# A nanobody against a dienelactone hydrolase family protein

The target is a dienelactone hydrolase family protein from Enterobacterales.

Target sequence: MNITQKKISYYCGATRLCGPLIYDADCQRLRPGIVLAPNMMGITASNIAQAIRVAEEGYIVLVADLYGLLPESAEQASAEMNALKDTNEERERMKAALRALAADPLTDTLRLGAMGFCYGGHCVLELARSGAPLRATVCIHGTLDTQRPAASGDIKGQVLVLNGAGDPFVTPEQIAQFSFEMASAGAGFQLINYAGTVHSFTYPRADVPGKMEYNETVSNHAFRTAFNVMDEAFA

The site combines a helical stretch, including E75, S78, M81 and N82, with loop residues such as M40, K85, F169 and H199. The binder is a nanobody, numbered sequentially along its chain.

Starting sequence: QVQLQESGGGLVQPGGSLRLSCAASGSISSADSMGWYRQPPGKQREWVATINSEGKPYYADSVKGRFAISRDNAKNTVYLQMNDLKPEDTAVYYCNADWGGRSSWGQGTQVTVSS

Here is the predicted structure of the unmutated complex.
């Protein structure tokens, strides 16, 4: 196994975006492709490390460039997220990332999925809601609400939500509304609600008690579950 | 849910100034940040300025040195002082309050910079 990276440029309209494509260079066969949407901080070392972990499972992974820049602070990141969130451009950038991934010769275009963390979790759900040809969509500690709910037939594959039960950004009402949306849309859907767990539980440096906190045991369980669901969806 | 209302937009000549206000229907002291965003004609919404709960301001590169954001928690109001206005500053300006991933948005106020 030889996990390598190459930067690829792609466009959403006139906006140039650039993200790392991450894959096992020792494998020459077509493999399932995953668009990985990072948290609001963008394409950082932490988010690349998560993409490497996904690529080690035999996927080709494109880390989506949400903003076309790397934020220099949490405040800039939050502002860039607010500018993009719930706009048409948000979905178009996620579609552009999926097209860029699908264009790679190593990508099996019949086996595409998406995985996202925090804000990226919301982004991959928006991609699924948009009708993108995803066999699996995995939202990890991301918000579930939307301005444009899926209609019947919009969601093409399985949806997995991995949620911290104490996450202050994801209310019980959001979970109920999301479950209703998935049923109304006819989507296959699973949700795990991890007791004693809050936002950002997969990020080792998250340490804001009661709000954003790493949980190694839950993080490992969440990744194993995500890989199992993705493997099943791609079979 | 906090309602936000922008005011202070209008027509101004290049080099001129405007002050935008954003009045909130309730307390903004608990918001993680307050901010101004703008949508130029035919373009996507873009960030202009943010002020955090400690009163520290942040600016997009395109407005640094020309715009100043401030907040008055006692009045539940956020301001944007815009100086040295340019035609490219023409946009609908929106106020935002952010509670860590949940936002409230105003309806916007038009700013037009034209000779």
């Amino acid at each position: 196994m030889n996990i390598t990276q190459k930067k690829i440029s792609y466009y959403c309209g006139a906006t140039r975006l650039c993200g790392p494509l991450i894959y096992d260079a020792d494998c020459q066969r077509l493999r399932p492709g995953i668009v990985l949407a990072p948290n609001m901080m963008g394409i950082t070392a932490s988010n690349i490390a998560q993409a490497i972990r996904v690529a080690e499972e035999g996927y080709i992974v494109l880390v989506a460039d949400l903003y076309g820049l790397l934020p220099e602070s949490a405040e800039q990141a939050s502002a860039e997220m607010n500018a993009l969130k719930d706009t048409n451009e948000e979905r178009e950038r996620m579609k552009a990332a999926l097209r860029a991934l699908a264009a790679d010769p190593l990508t099996d275009t019949l086996r595409l999925g998406a995985m996202g963390f925090c804000y990226g979790g919301h982004c991959v759900l928006e991609l699924a809601r948009s009708g993108a040809p995803l066999r699996a969509t995995v939202c990890i500690h991301g918000t579930l609400d939307t301005q444009r709910p899926a209609a019947s037939g919009d969601i093409k594959g399985q949806v997995l939500v991995l949620n911290g039960a104490g996450d202050p950004f994801v209310t019980p009402e959001q979970i109920a509304q999301f479950s209703f949306e998935m049923a109304s849309a006819g989507a296959g859907f699973q949700l795990i609600n991890y007791a004693g767990t809050v936002h950002s539980f997969t990020y080792p440096r998250a340490d804001v008690p009661g709000k954003m906190e790493y949980n190694e045991t839950v993080s490992n369980h969440a990744f194993r579950t995500a890989f199992n669901v993705m493997d099943e969806a791609f079979a | 849910q906090v309602q936000l209302q922008e005011s202070g937009g209008g027509l101004v000549q290049p080099g001129g100034s405007l002050r935008l206000s954003c009045a909130a229907s309730g307390s903004i002291s608990s918001a993680d940040s307050m901010g101004w965003y703008r949508q130029p004609p035919g373009k996507q919404r873009e960030w202009v300025a943010t002020i955090n709960s400690e009163g520290k301001p942040y600016y997009a590169d395109s407005v640094k040195g020309r715009f100043a954001i401030s907040r008055d928690n006692a009045k539940n109001t956020v301001y944007l002082q815009m100086n040295d206005l340019k035609p490219e500053d023409t946009a609908v300006y929106y106020c935002n309050a952010d509670w860590g991933g949940r936002s409230s948005w105003g309806q916007g106020t038009q700013v037009t910079v034209s000779s």

Initially, the binder's framework residues Y37, R45, W47 and W105 meet the target between Q76 and K85, and its Q44 rests against target E89. Among the binder's loops, Y58 in CDR2 hydrogen-bonds to target E75, and D98 in CDR3 to target S78 and N82.

Every structure here, and every gain or loss in binding, is computed rather than measured. Each variant is made from, and compared with, the best design so far, called the incumbent.

## CDR3 and its neighbouring loops

Q: True or false: R102F in CDR3 changes predicted binding very little.

A: False; predicted binding deteriorates sharply, and the starting design stays. Binder R102 only grazes target T171 and Q174, yet with phenylalanine the complex cannot be placed reliably. This polar edge may suit a flexible, charged side chain, though such faint contacts hardly explain the loss.

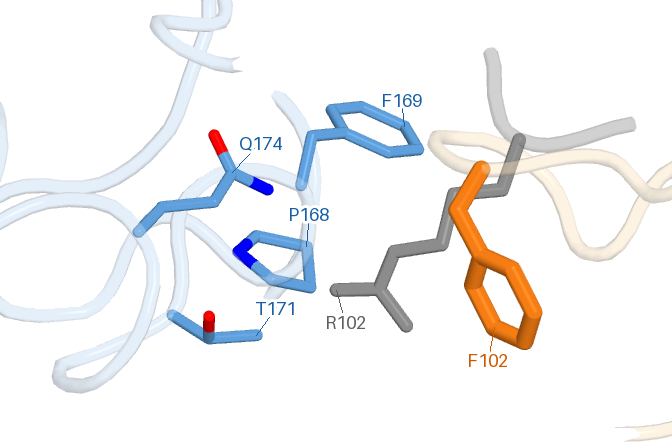
R102F beside target F169, T171 and Q174, with the old side chain gray, the new one orange and target residues blue. Here and below, any dashes link polar atoms that lie close in one sampled model; the text follows the consensus of the predictions, so the two can differ.

Q: Characterise the combined effect of D32Y in CDR1 with G100Y and G101F in CDR3.

A: Favourable: modelled binding improves greatly, and all three substitutions enter the incumbent. Binder G100 only brushed target F169, whereas Y100 lies against F169 and M212. Binder G101 made a backbone hydrogen bond to target K85, whereas F101 nestles among M81, C118, F169 and H199. Y32 lightly touches target A74, E75 and S78, where D32 had no lasting contact. Covering nonpolar surface is a plausible source of the gain, but this variant cannot apportion the credit.

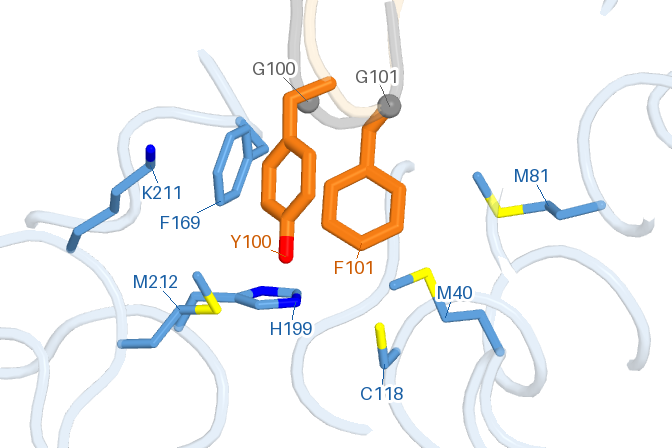
G100Y and G101F among target M81, C118, F169, H199 and M212.

Q: What is your best estimate: does combining N52K in CDR2 with D98T and Y100F in CDR3 strengthen, weaken or preserve binding?

A: It weakens binding greatly, by this estimate, and the incumbent stands. In the incumbent, N52 skims target E75, D98 hydrogen-bonds to target S78 and N82, and Y100 covers target F169 and M212. The variant has no dependable arrangement to compare. Losing the aspartate's hydrogen bonds could be costly, but no single substitution can be blamed.

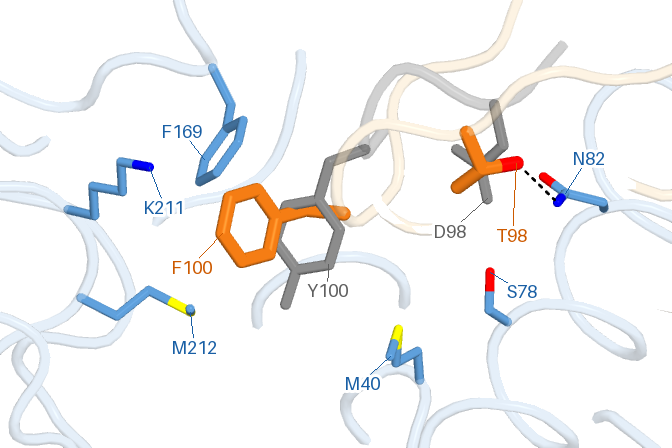
D98T and Y100F near target S78, N82, F169 and M212.

Q: True or false: Y100T alone makes little difference to predicted binding.

A: False; predicted binding falls steeply, so Y100 is kept. The tyrosine rests on target F169 and M212, while the threonine variant finds no convincing fit. A short, polar side chain probably covers this nonpolar surface poorly.

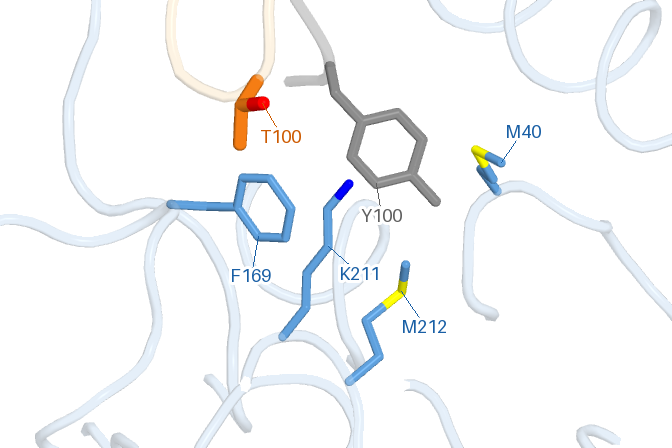
Y100T, overlaid on the incumbent's pose, near target M40, F169 and M212.

## CDR1 and CDR3, from the helix to the loops

Q: Characterise the effect of Y32M in CDR1.

A: Unfavourable: computed binding suffers badly, and Y32 stays. The tyrosine's light touch on target A74, E75 and S78 gives way to no persistent contact. Methionine lacks a polar tip, which may matter beside glutamate and serine, but the penalty is larger than the contacts suggest.

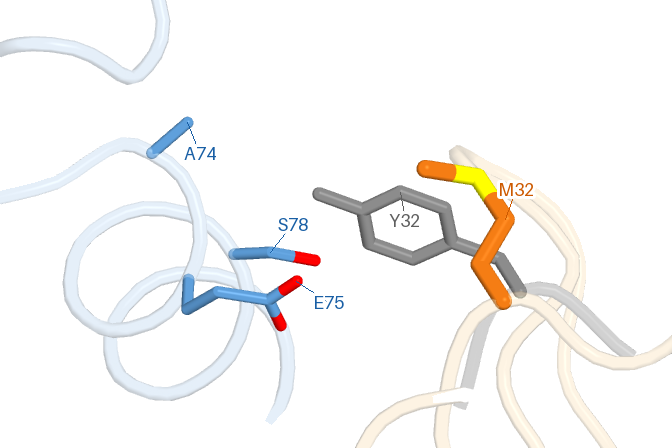
Y32M beside target A74, E75 and S78.

Q: Would you estimate that S103T in CDR3 strengthens, weakens or preserves binding?

A: It weakens it considerably, by this estimate, and is not adopted. Binder S103 has no regular partner on the target, and threonine just reaches target N82. The added methyl group might disturb the loop or the binder residues already gathered around N82, though the contacts do not show this.

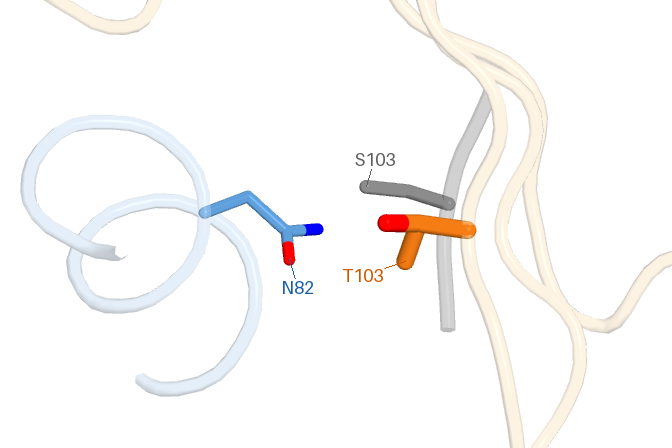
S103T next to target N82.

Q: True or false: Y100W leaves predicted binding about the same.

A: False; predicted binding is much poorer, and the incumbent holds. Tyrosine fits against target F169 and M212, but with tryptophan the binder's placement becomes uncertain. The double ring may be too bulky here. Being aromatic is apparently not enough.

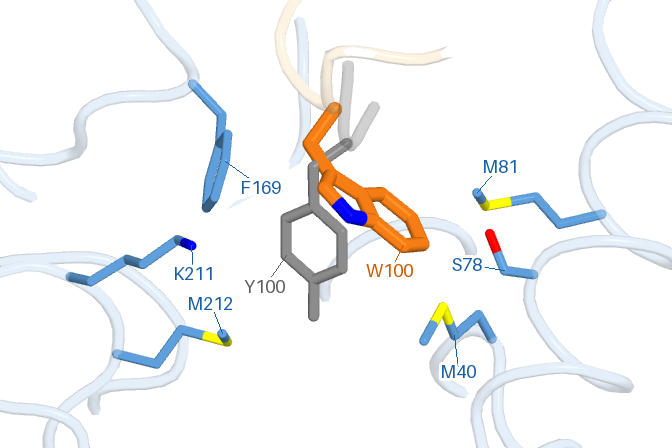
Y100W, overlaid on the incumbent's pose, near target M81, F169 and M212.

Q: Characterise the effect of Y32D, which restores the starting residue.

A: Unfavourable: modelled binding suffers, and Y32 remains. Aspartate loses the faint contacts with target A74, E75 and S78, although binder F101 gains one with target T143. Aspartate may be too short to reach the helix. Repulsion from E75 is possible, but charge cannot be the whole story, since neutral methionine fares worse. This reversion shows that Y32 contributes to the incumbent's advantage.

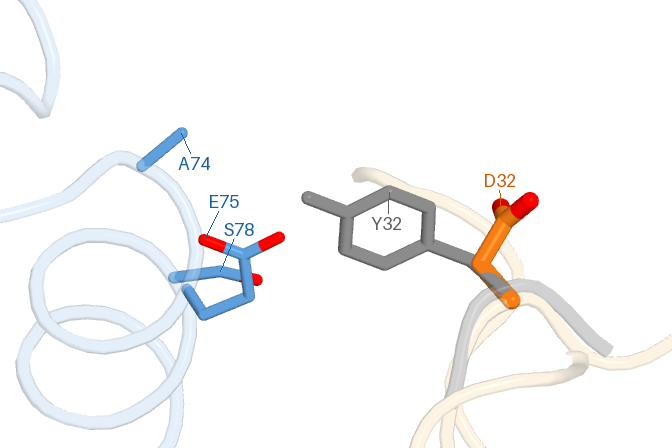
Y32D beside target A74, E75 and S78.

Q: By your best estimate, does the reversion F101G strengthen, weaken or preserve binding?

A: It weakens it severely, by this estimate, so F101 is retained. Glycine removes the ring that sits among target M81, C118, F169 and H199, and no reliable binding geometry emerges. Taken alone, this change shows how much the incumbent depends on F101, probably because it fills a largely nonpolar pocket.

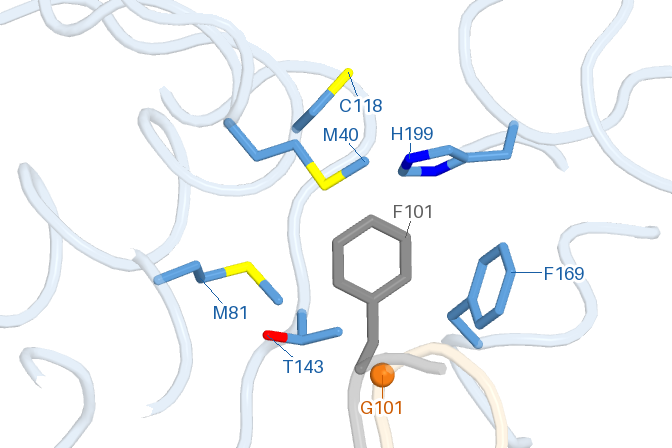
F101G among target M81, C118, F169 and H199.

## CDR2 and the other loops

Q: True or false: Y58H in CDR2 has little effect on predicted binding.

A: False; predicted binding deteriorates heavily, and Y58 stays. In the incumbent, the tyrosine lies against target E75, whereas the histidine variant cannot be positioned with confidence. A smaller, more polar ring may cover the glutamate's carbon chain less well.

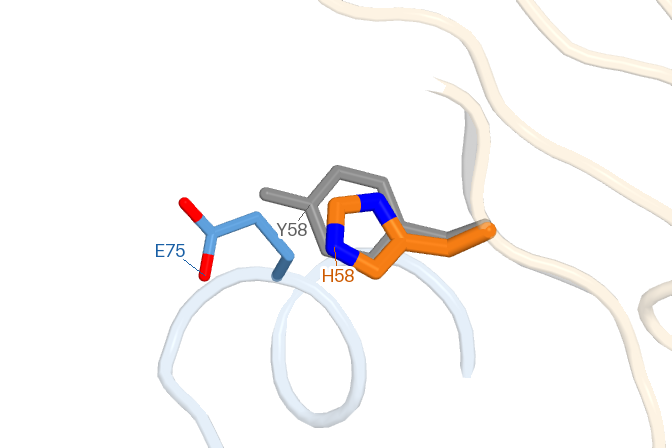
Y58H, overlaid on the incumbent's pose, beside target E75.

Q: Characterise the joint effect of Y32D, Y58F and F101G.

A: Unfavourable: computed binding suffers greatly, and none is carried forward. Binder F58 still rests against target E75, but D32 loses touch with the helix. G101 merely skims target K85 and F169, and binder Y100 loses target M212, hinting that F101 also supports its neighbour. Both reversions are harmful individually, so this variant cannot tell us whether the hydroxyl of Y58 matters.

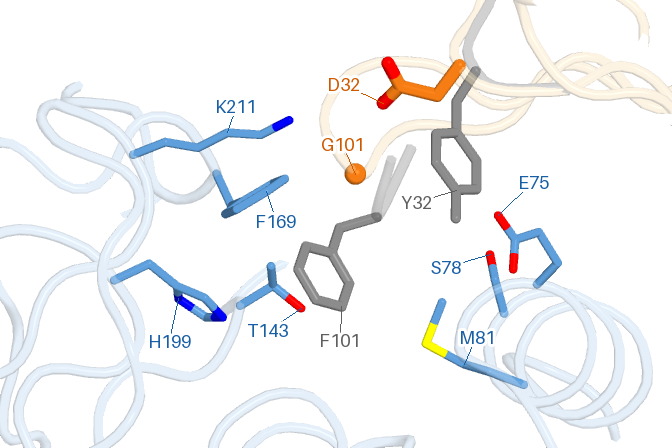
Y32D and F101G near target E75, S78, M81, F169 and H199.

## Around the target's S78, N82 and F169

Q: What does your best estimate say of S103L: stronger, weaker or unchanged binding?

A: Weaker, by this estimate, and S103 is kept. Leucine presses against target N82, where serine makes no steady contact, so an added contact need not be a gain. Both replacements tried here bring nonpolar bulk toward a polar residue. The larger leucine costs less than threonine, however, so crowding alone does not explain the results.

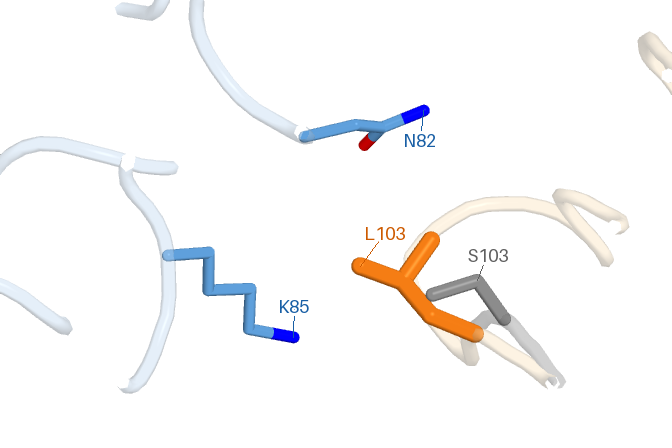
S103L near target N82 and K85.

Q: True or false: Y32R changes predicted binding very little.

A: False; predicted binding improves, and R32 joins the incumbent. Arginine replaces tyrosine's glancing contacts with a hydrogen bond to target S78, and its charge may suit the nearby E75. Binder F101 also reaches target T143, but it does so in the poorer Y32D variant too. The likelier explanation is a long side chain with a hydrogen-bond donor at its tip, which arginine and tyrosine offer and methionine and aspartate do not.

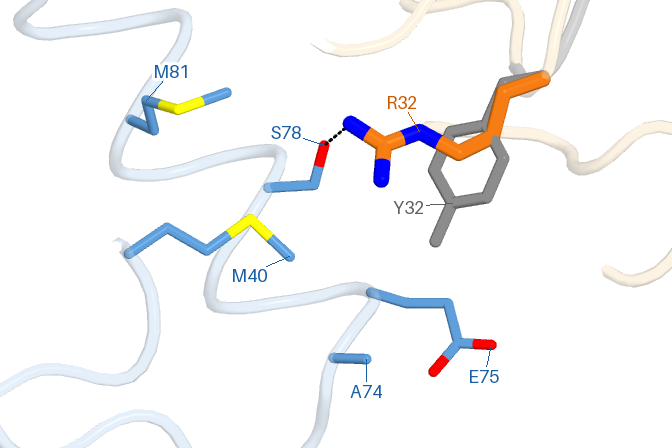
Y32R beside target A74, E75 and S78.

Q: Characterise the effect of Y100L.

A: Favourable: modelled binding improves, and L100 is adopted. With R32 present, binder Y100 touches target F169, K211 and M212 and hydrogen-bonds to K211. Leucine gives up K211 and M212, keeps F169 and settles against target M40. A snug nonpolar fit seems to outweigh the lost hydrogen bond. Leucine is more hydrophobic than threonine and more compact than tryptophan, which fits all three results, although those two were tried alongside Y32.

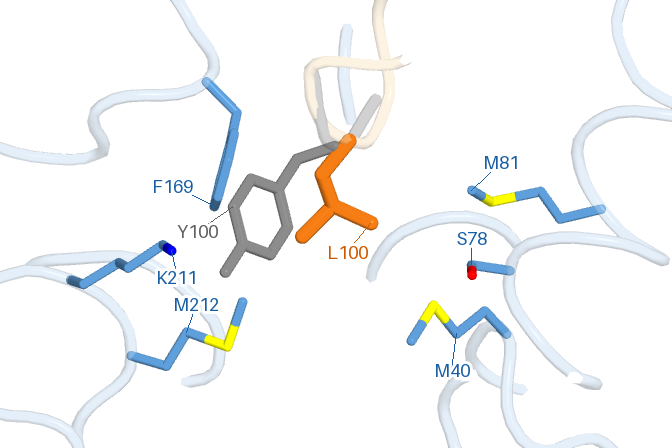
Y100L among target M40, F169, K211 and M212.

## The whole interface

The best design carries D32R, G100L and G101F relative to the start. It is predicted to bind far better, with a confidently modelled interface.

Final sequence: QVQLQESGGGLVQPGGSLRLSCAASGSISSARSMGWYRQPPGKQREWVATINSEGKPYYADSVKGRFAISRDNAKNTVYLQMNDLKPEDTAVYYCNADWLFRSSWGQGTQVTVSS

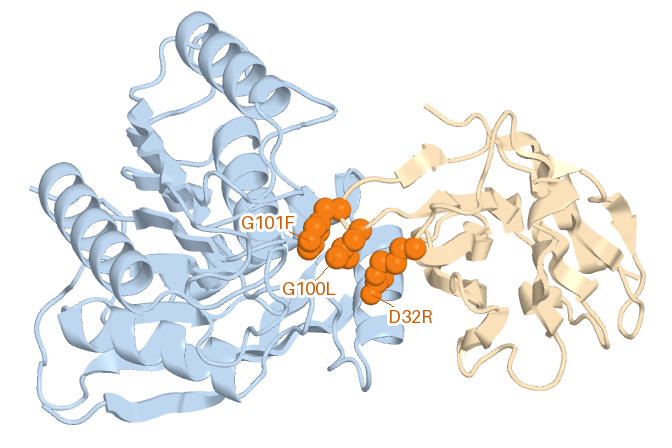
The final complex, with the target pale blue, the binder pale orange and the side chains that differ from the start as orange spheres.

The predictions favour a binder that holds the target's helix while filling the nonpolar surface beside it. Binder position 101 is best served, among the residues tried, by phenylalanine, set among target M81, C118, T143, F169 and H199. Position 100 favours a medium-sized hydrophobic residue, leucine, against target M40 and F169. Position 32 favours a long hydrogen-bond donor, arginine, reaching target S78. Tyrosine at 58 suits target E75.

Binder D98 and Y37 hydrogen-bond to target N82, and Q44, R45, W47 and W105 complete the framework contact, though none of these is tested alone. The predictions argue against glycine at 101, threonine or tryptophan at 100, methionine or aspartate at 32, histidine at 58, phenylalanine at 102, and threonine or leucine in place of the small serine at 103.